Mutational exploration of a nanobody against bacterial peptide deformylase

A glutamate projects from a β-strand of peptide deformylase, the bacterial enzyme that removes the formyl group from newly made proteins. Together with neighbouring strands, loops and part of a helix, it formed the site for the nanobody examined here. All structures and effects on binding were computed rather than measured, and may be mistaken.

Target sequence: MNIALLGEDVLRQTAQAVEDFSDAGLAAFIAKLKQAMLAAGGIGIAAPQVFDPRAVMIIASKANERYPDAPDMLPVVMINPTIISCSPEMEKGWEGCLSVPKLRGLVPRHRQVTFSYQDEQGTEHCLTWQGFLARIFQHEYDHLTGKVWLDRVESMADVIAEEVYFSRLQANR

Starting nanobody: QLQLVESGGGLVQAGGSMRLSCAASRNITPYFMGWHRQAPGKQRELVAKIKASTTDYADSVKGRFTISRDNTKNTVYLQMNSLKVEDTAVYYCAAFYPIQGVEYWGQGTQVTVSS

Predicted structure:
């Protein structure tokens, strides 16, 4: 799968709801989306990042070299996700994504998010996440609303080269 | 396009009960659903809304009205109990798709509460 890069139209469009959960094309697409995320060492991906207009995203937090403090979880496929409520409390954290190569930024996000989604069978789930998981959810959800993490930074001074970010992580090992 | 058709309105005596239904042409699960009303000469006002299973009500109807949804039937309900003359209005079903910021409206159903 090709990754959509900043400036491509699909990253600025709003995603379409999935109506047919029995579609074999949807299942095949989700499998490929998982593989694209894993191959890139990602902990989340949204369908617009691979030129698909549907409201589909995957979150698969796992500690690795790029995200050493990420909590472990089994991958969660989220179809038609919606935000129900957010905490008023905000916190900044470092973000990057496949669609904005070579950059990382310090991004404010709500500390807690309550949301719903459908799984691959169309079954509805409602969850409340906090901290890093809430951050990943908001990051991927933004892709469905035509936004990237750069849209959320408070100042361009909070944006750094990814190589500098990784150098800082190495210094703290 | 999502289409919404309300039913169940009509004439009811004060103190009575009535249940409105809103049939959707597509899966409503991704949508925030709501009921609004417009009394003669008044602005349209929110009556009740439901986001997944979370509900919220206008103060004037709390404890008397209940919004619910059955996503398997693509249907939203408004159960109206202890009806008052001031509840007389055209009731509209609305759907909001938050990812796209789009609203869809039904044509409305008349509810008339007689004293």
């Amino acid at each position: 799968m090709n990754i959509a890069l900043l400036g491509e139209d699909v990253l600025r469009q709003t995603a379409q709801a999935v109506e047919d959960f029995s579609d074999a094309g949807l299942a095949a697409f989700i499998a490929k989306l998982k593989q694209a995320m894993l191959a890139a060492g990602g902990i989340g991906i949204a369908a617009p990042q691979v030129f698909d207009p549907r409201a589909v995203m995957i979150i698969a937090s796992k500690a690795n070299e790029r995200y050493p403090d990420a909590p472990d979880m089994l991958p969660v496929v989220m179809i038609n996700p919606t935000i129900i409520s957010c905490s008023p409390e905000m916190e900044k954290g470092w973000e990057g994504c496949l669609s904005v190569p070579k950059l990382r930024g310090l991004v404010p996000r709500h500390r807690q998010v309550t949301f719903s989604y459908q799984d691959e069978q169309g079954t509805e789930h409602c969850l409340t996440w906090q901290g890093f998981l809430a951050r990943i959810f908001q990051h991927e959800y933004d892709h469905l609303t035509g936004k990237v993490w750069l849209d959320r930074v408070e100042s361009m001074a909070d944006v750094i080269a990814e190589e500098v970010y990784f150098s800082r992580l190495q210094a703290n090992r | 396009q999502l289409q919404l058709v309300e039913s169940g309105g009509g004439l009811v005596q004060a103190g009575g009960s009535m249940r409105l239904s809103c049939a959707a042409s597509r899966n409503i699960t991704p949508y925030f659903m709501g009921w609004h009303r417009q009394a003669p000469g008044k602005q349209r006002e929110l009556v009740a809304k439901i986001k997944a299973s979370t509900t919220d009500y206008a103060d004037s109807v709390k404890g008397r009205f209940t919004i619910s949804r059955d996503n398997t039937k693509n249907t939203v309900y408004l159960q109206m109990n202890s009806l008052k003359v001031e509840d007389t209005a055209v009731y509209y079903c609305a759907a909001f798709y938050p990812i796209q910021g789009v609203e869809y409206w039904g044509q409305g159903t008349q509810v008339t509460v007689s004293s």

Residues are numbered sequentially along each chain, not by an antibody scheme. Initially, the binder's CDR1 and CDR2 loops lay mainly against the target's strands, its framework Asn71 hydrogen-bonded to that glutamate, Glu124, and CDR3 reached the target's Thr14–Ala17 loop and the helix. Each trial mutated the best nanobody so far, called the template.

The first trial changed threonine 29 to valine and isoleucine 99 to proline. The predicted outcome was a large decline in binding. Thr29 had rested against target Gln118 and Glu124, while Ile99 had spanned target Thr14, Ala15, Tyr141 and Leu144. The variant could not be placed reliably. Proline may have distorted CDR3, although the mutations were not separated.

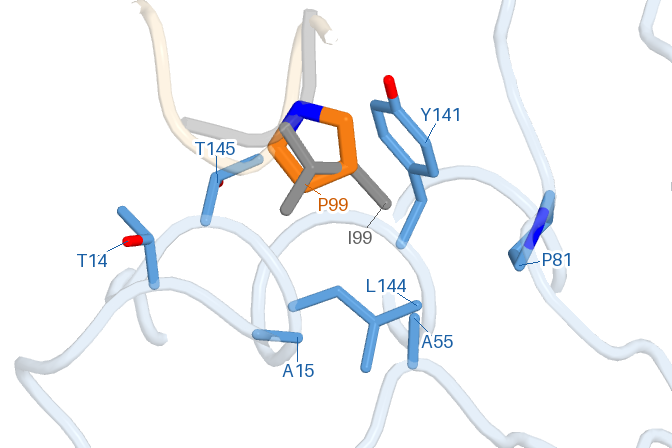
Isoleucine 99 (gray) to proline (orange), with target residues including Thr14, Ala15, Tyr141 and Leu144 in blue. In every panel, a dashed line is a polar contact in that particular model; the text counts only contacts that most of the models share.

Mutating threonine 29 to tyrosine and tyrosine 97 to serine was expected to leave a far weaker binder. No dependable arrangement of the complex emerged. Tyr97 had hydrogen-bonded to the backbone of target Ala15 and Ala17, which serine was probably too short to reach.

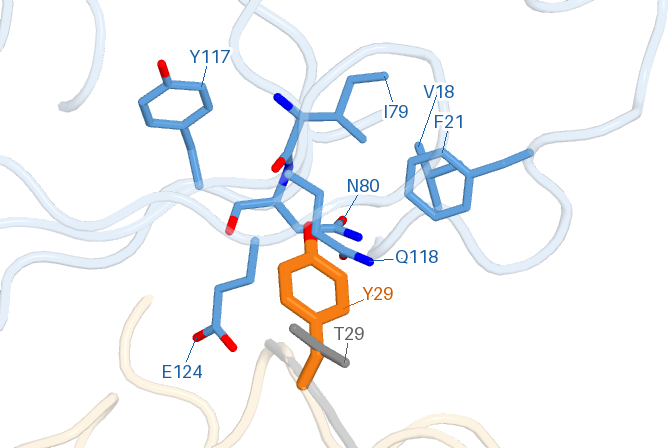
Threonine 29 to tyrosine, overlaid on the template's pose near target Asn80, Gln118 and Glu124.

Relative to the template, threonine 29 to leucine with valine 102 to lysine seemed to favor the modelled complex. Leu29 kept threonine's partners, target Gln118 and Glu124, while offering more nonpolar surface; position 102 made no lasting contact in either form. Binder Asn71 lost its hydrogen bond, but Lys51 gained contact with target Thr82, a hydrogen bond to Ser116 and a salt bridge with Glu124. Both mutations entered the template, their separate contributions unknown.

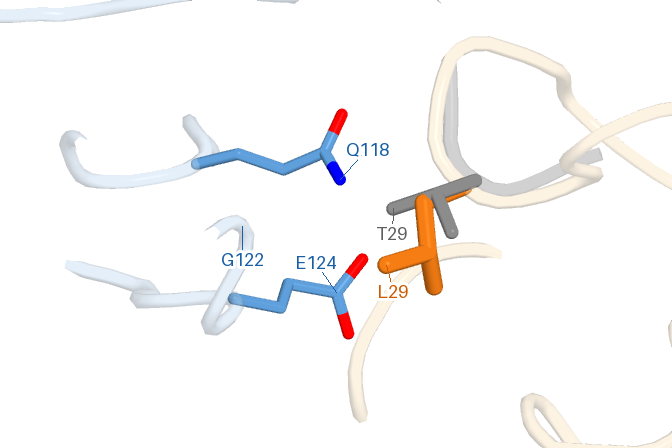
Threonine 29 to leucine, beside target Gln118, Gly122 and Glu124.

The next trial changed proline 30 to leucine and proline 98 to valine. Computed binding declined steeply. Pro30 had touched target Ala17 and Asn80, and Pro98 target Thr82, but the variant had no trustworthy placement. Removing both rigid residues may have loosened the loops.

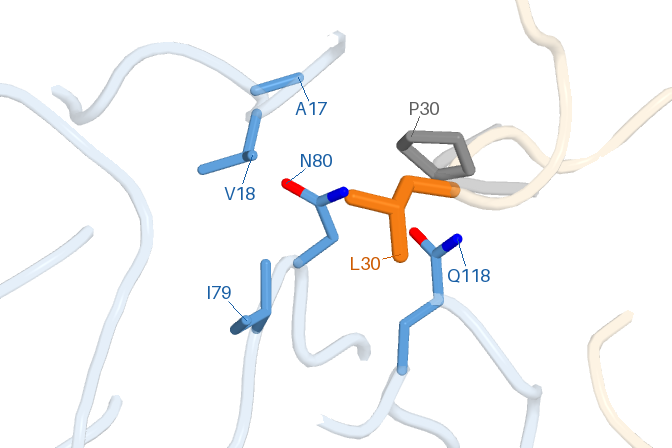
Proline 30 to leucine, overlaid on the template's pose near target Ala17 and Asn80.

Changing arginine 26 to lysine and leucine 29 to tyrosine gave a predicted weaker binder. Lys26 preserved contact with target Glu19, and Tyr29 added hydrogen bonds to target Ser116 and the Tyr117 backbone. However, binder Ala52, Pro98 and Ile99 lost their respective contacts with target Cys126, Thr82 and Thr145. The bulky ring may have made local gains at the expense of the wider fit.

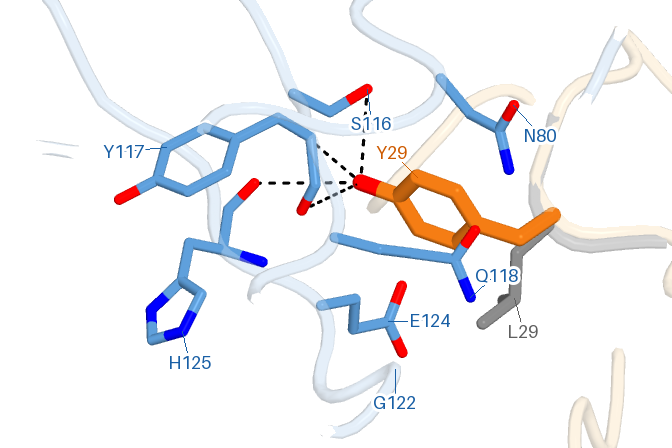
Leucine 29 to tyrosine, beside target Ser116, Tyr117, Gln118 and Glu124.

Against the same template, tyrosine 97 to aspartate with isoleucine 99 to leucine was predicted to strongly disfavor complex formation. The variant's orientation was uncertain. Aspartate presumably lacked tyrosine's reach to the target backbone, while leucine's different branching may have fitted less well between the target's loop and helix.

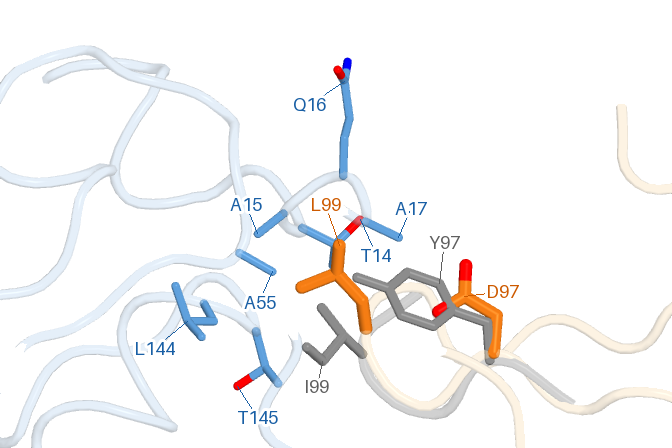
Isoleucine 99 to leucine and tyrosine 97 to aspartate, overlaid on the template's pose near target Ala15, Ala17 and Leu144.

Leucine 29 to isoleucine was then paired with phenylalanine 32 to serine. The modelled outcome was a decline in binding. Ile29 retained leucine's partners, but the small, polar Ser32 no longer held against target Thr82, and binder Lys51 lost contact with target Ile84. Reduced packing on this strand was a plausible cause.

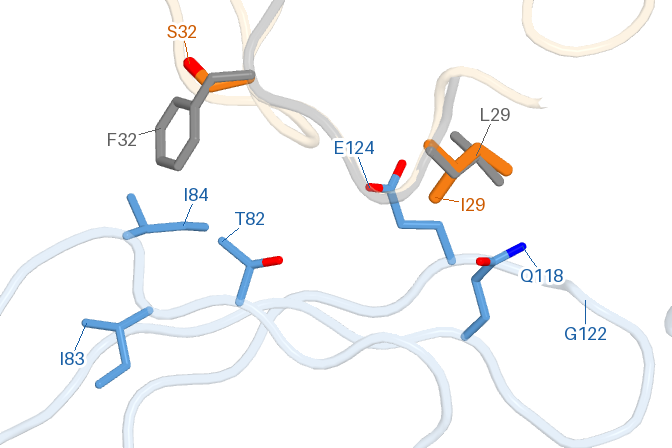
Leucine 29 to isoleucine and phenylalanine 32 to serine, with target Thr82, Ile84, Gln118 and Glu124.

Mutating alanine 52 to valine and isoleucine 99 to arginine was expected to make a much weaker binder. Ala52 had touched target Cys126, and Ile99 had occupied a largely nonpolar patch that would probably accommodate a long, charged side chain poorly. With no reliable structure for the variant, crowding by valine could not be excluded.

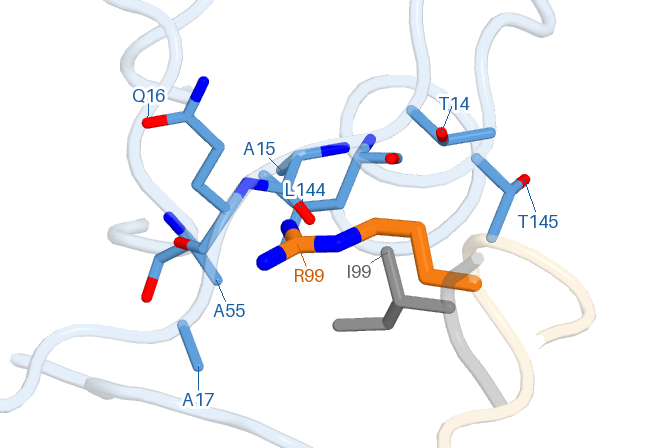
Isoleucine 99 to arginine, overlaid on the template's pose near target Thr14, Ala15, Leu144 and Thr145.

Compared with the template, proline 98 to leucine with glycine 101 to glutamine appeared to favor association in the prediction. Leu98 met target Thr82 as proline had, position 101 still lacked a stable contact, and binder Lys51 lost its salt bridge. The contacts therefore did not explain the gain. Both mutations were carried forward.

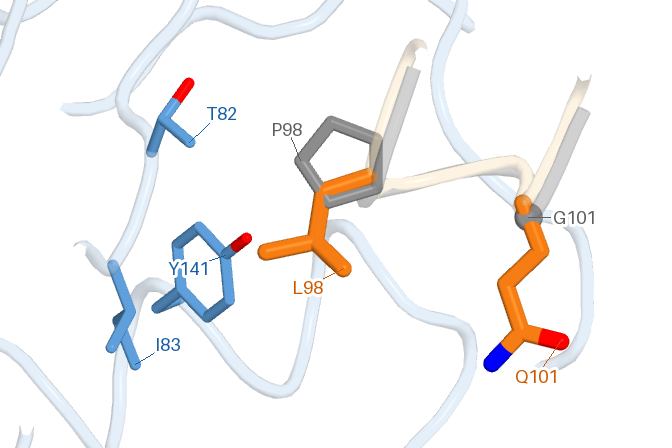
Proline 98 to leucine and glycine 101 to glutamine, with target Thr82, Ile83 and Tyr141.

The following trial changed phenylalanine 32 to leucine and lysine 51 to valine. Predicted binding declined. Val51 still touched target Ile84 but could not hydrogen-bond to Ser116, and binder positions 32, 51 and 98 all parted from target Thr82. New hydrogen bonds from binder Asn27, Leu29 and Asn71 apparently did not compensate.

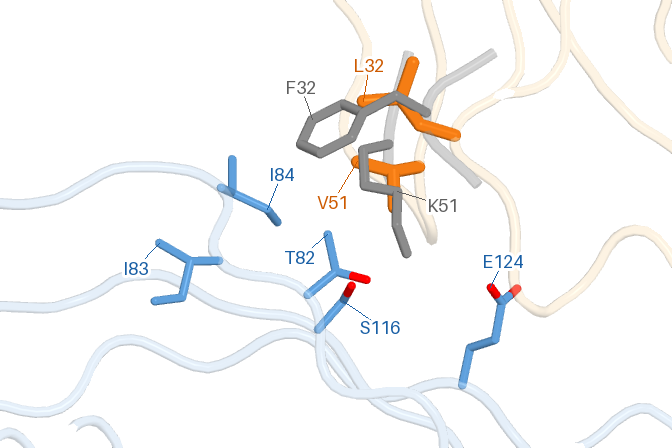
Lysine 51 to valine and phenylalanine 32 to leucine, beside target Thr82, Ile84 and Ser116.

Converting leucine 29 to arginine and lysine 51 to arginine left a far weaker binder in the calculation. Arg29 hydrogen-bonded to target Gln118 and Gly122 but lost contact with Glu124. Arg51 exchanged lysine's bond to target Ser116 for one to the Asn80 backbone, suggesting that equal charge did not ensure equal geometry.

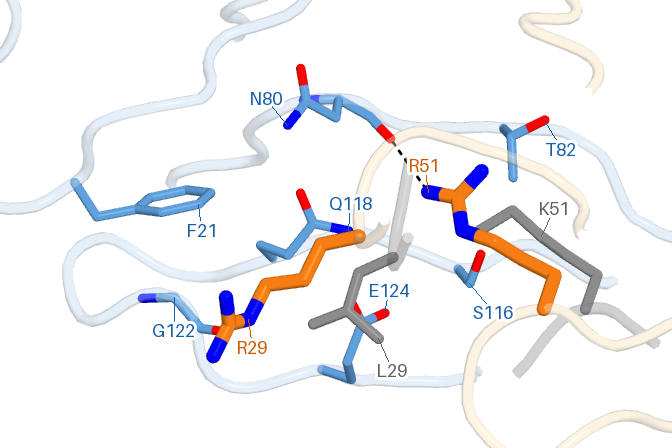
Lysine 51 and leucine 29 to arginine, with target Asn80, Ser116, Gln118 and Gly122.

Relative to the template, lysine 51 to arginine with leucine 98 to proline was computed to disfavor the complex greatly. Arg51 lost the bond to target Ser116 and only grazed Ile84, while Pro98 scarcely reached target Thr82. Because proline had served in earlier templates, arginine was the likelier cause, though it was not tested alone.

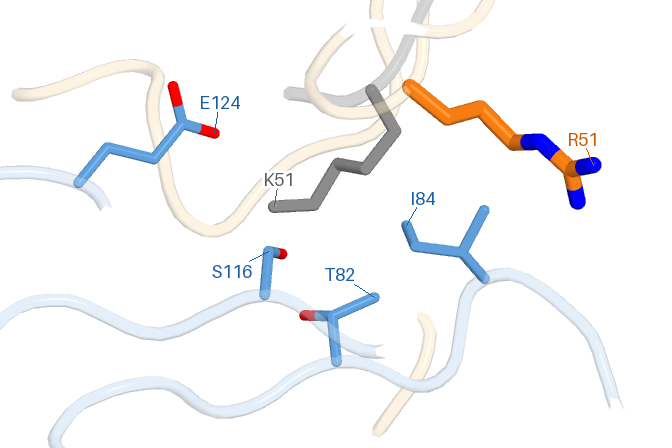
Lysine 51 to arginine, beside target Thr82, Ile84, Ser116 and Glu124.

A single mutation followed, phenylalanine 32 to isoleucine. Predicted binding was essentially unchanged, and the template was retained. Ile32 maintained contact with target Thr82, and binder Lys51 regained its salt bridge with target Glu124. An aromatic ring thus seemed dispensable here.

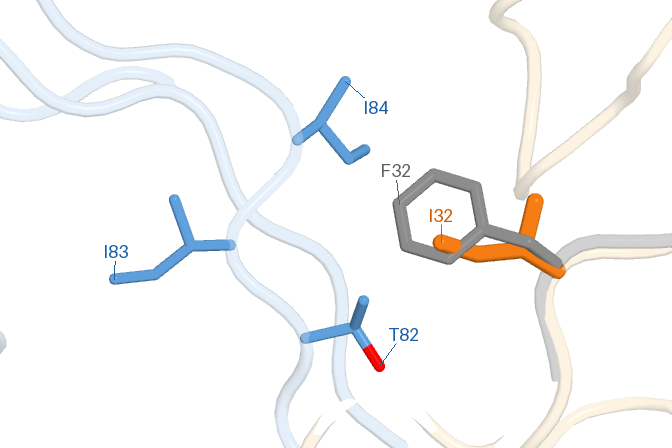
Phenylalanine 32 to isoleucine, beside target Thr82, Ile83 and Ile84.

Changing threonine 54 to isoleucine was expected to yield a stronger binder. Thr54 had touched target Ile84, whereas Ile54 covered both Ile84 and Cys126, and binder Ala52 gained contact with target Glu124. The larger, nonpolar side chain probably matched this hydrophobic surface better. It joined the template.

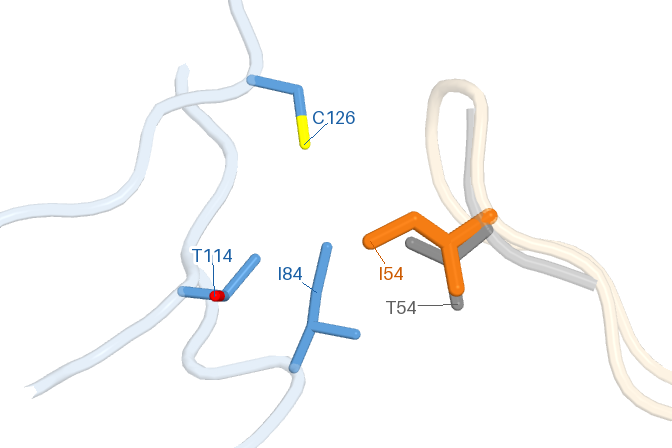
Threonine 54 to isoleucine, beside target Ile84, Thr114 and Cys126.

Against this new template, lysine 51 to glutamate was predicted to sharply disfavor complex formation. Lysine had lain across target Thr82 and Ile84 while bonding to Ser116; the variant found no convincing position. Repulsion from target Glu124 may have compounded the loss of those interactions.

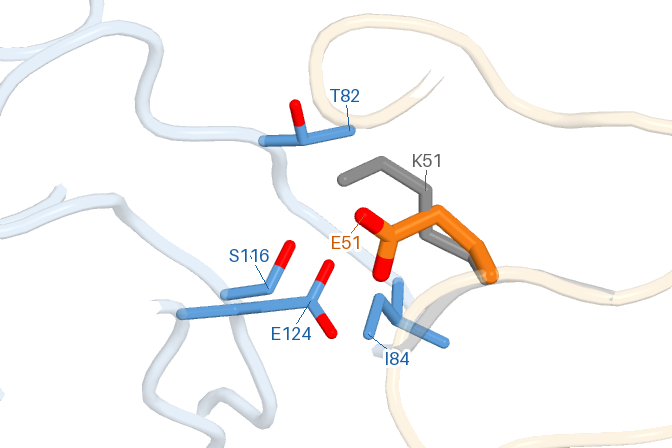
Lysine 51 to glutamate, overlaid on the template's pose near target Thr82, Ile84, Ser116 and Glu124.

Isoleucine 54 to leucine was combined with tyrosine 97 to glutamate. The computed outcome was a large decline in binding. Leu54 kept both of isoleucine's partners, but Glu97 made no persistent contact, and binder Pro30 separated from target Ala17. Losing tyrosine's hold on the target loop was the likelier explanation.

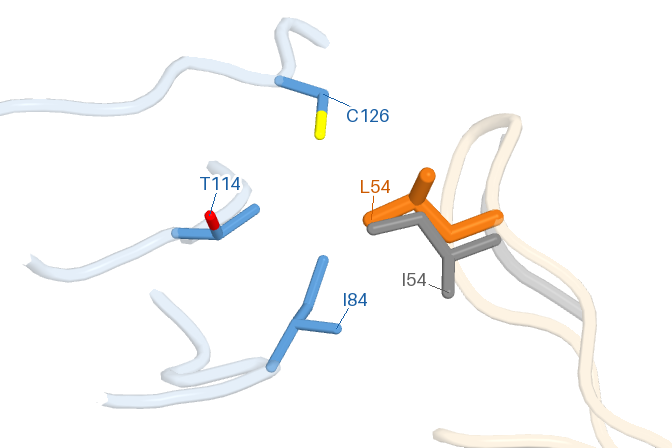
Isoleucine 54 to leucine, beside target Ile84, Thr114 and Cys126.

The best design overall therefore carried Leu29, Ile54, Leu98, Gln101 and Lys102, and was predicted to bind far better than the starting nanobody. Its confidently modelled interface also included a salt bridge between framework Arg69 and target Glu124.

Final sequence: QLQLVESGGGLVQAGGSMRLSCAASRNILPYFMGWHRQAPGKQRELVAKIKASITDYADSVKGRFTISRDNTKNTVYLQMNSLKVEDTAVYYCAAFYLIQQKEYWGQGTQVTVSS

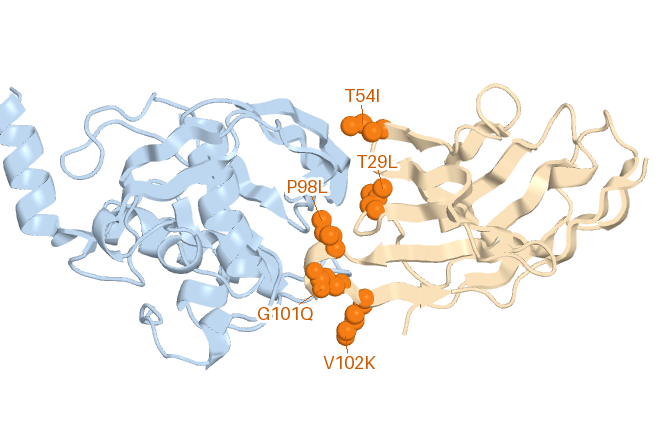
The final complex, with the target pale blue, the binder pale orange and side chains differing from the start as orange spheres.

Taken together, the predictions favored nonpolar coverage of the target's strands: binder Leu29 against target Gln118 and Glu124, phenylalanine or isoleucine at 32 and leucine at 98 against target Thr82, and Ile54 across target Ile84 and Cys126. Only the gain from Ile54 was isolated. Amid these contacts, they favored lysine at binder position 51, bonded to target Ser116. On the target's loop and helix, they favored keeping binder Tyr97 for backbone hydrogen bonds and Ile99 for nonpolar packing, although that evidence came from paired mutations; binder Gln100 also bonded to the loop but was never varied. They argued against glutamate at 51 and, less directly, against arginine or valine there, tyrosine or arginine at 29, serine or leucine at 32, and charged residues at 97 or 99. Extra hydrogen bonds brought no predicted benefit when established packing was lost alongside them.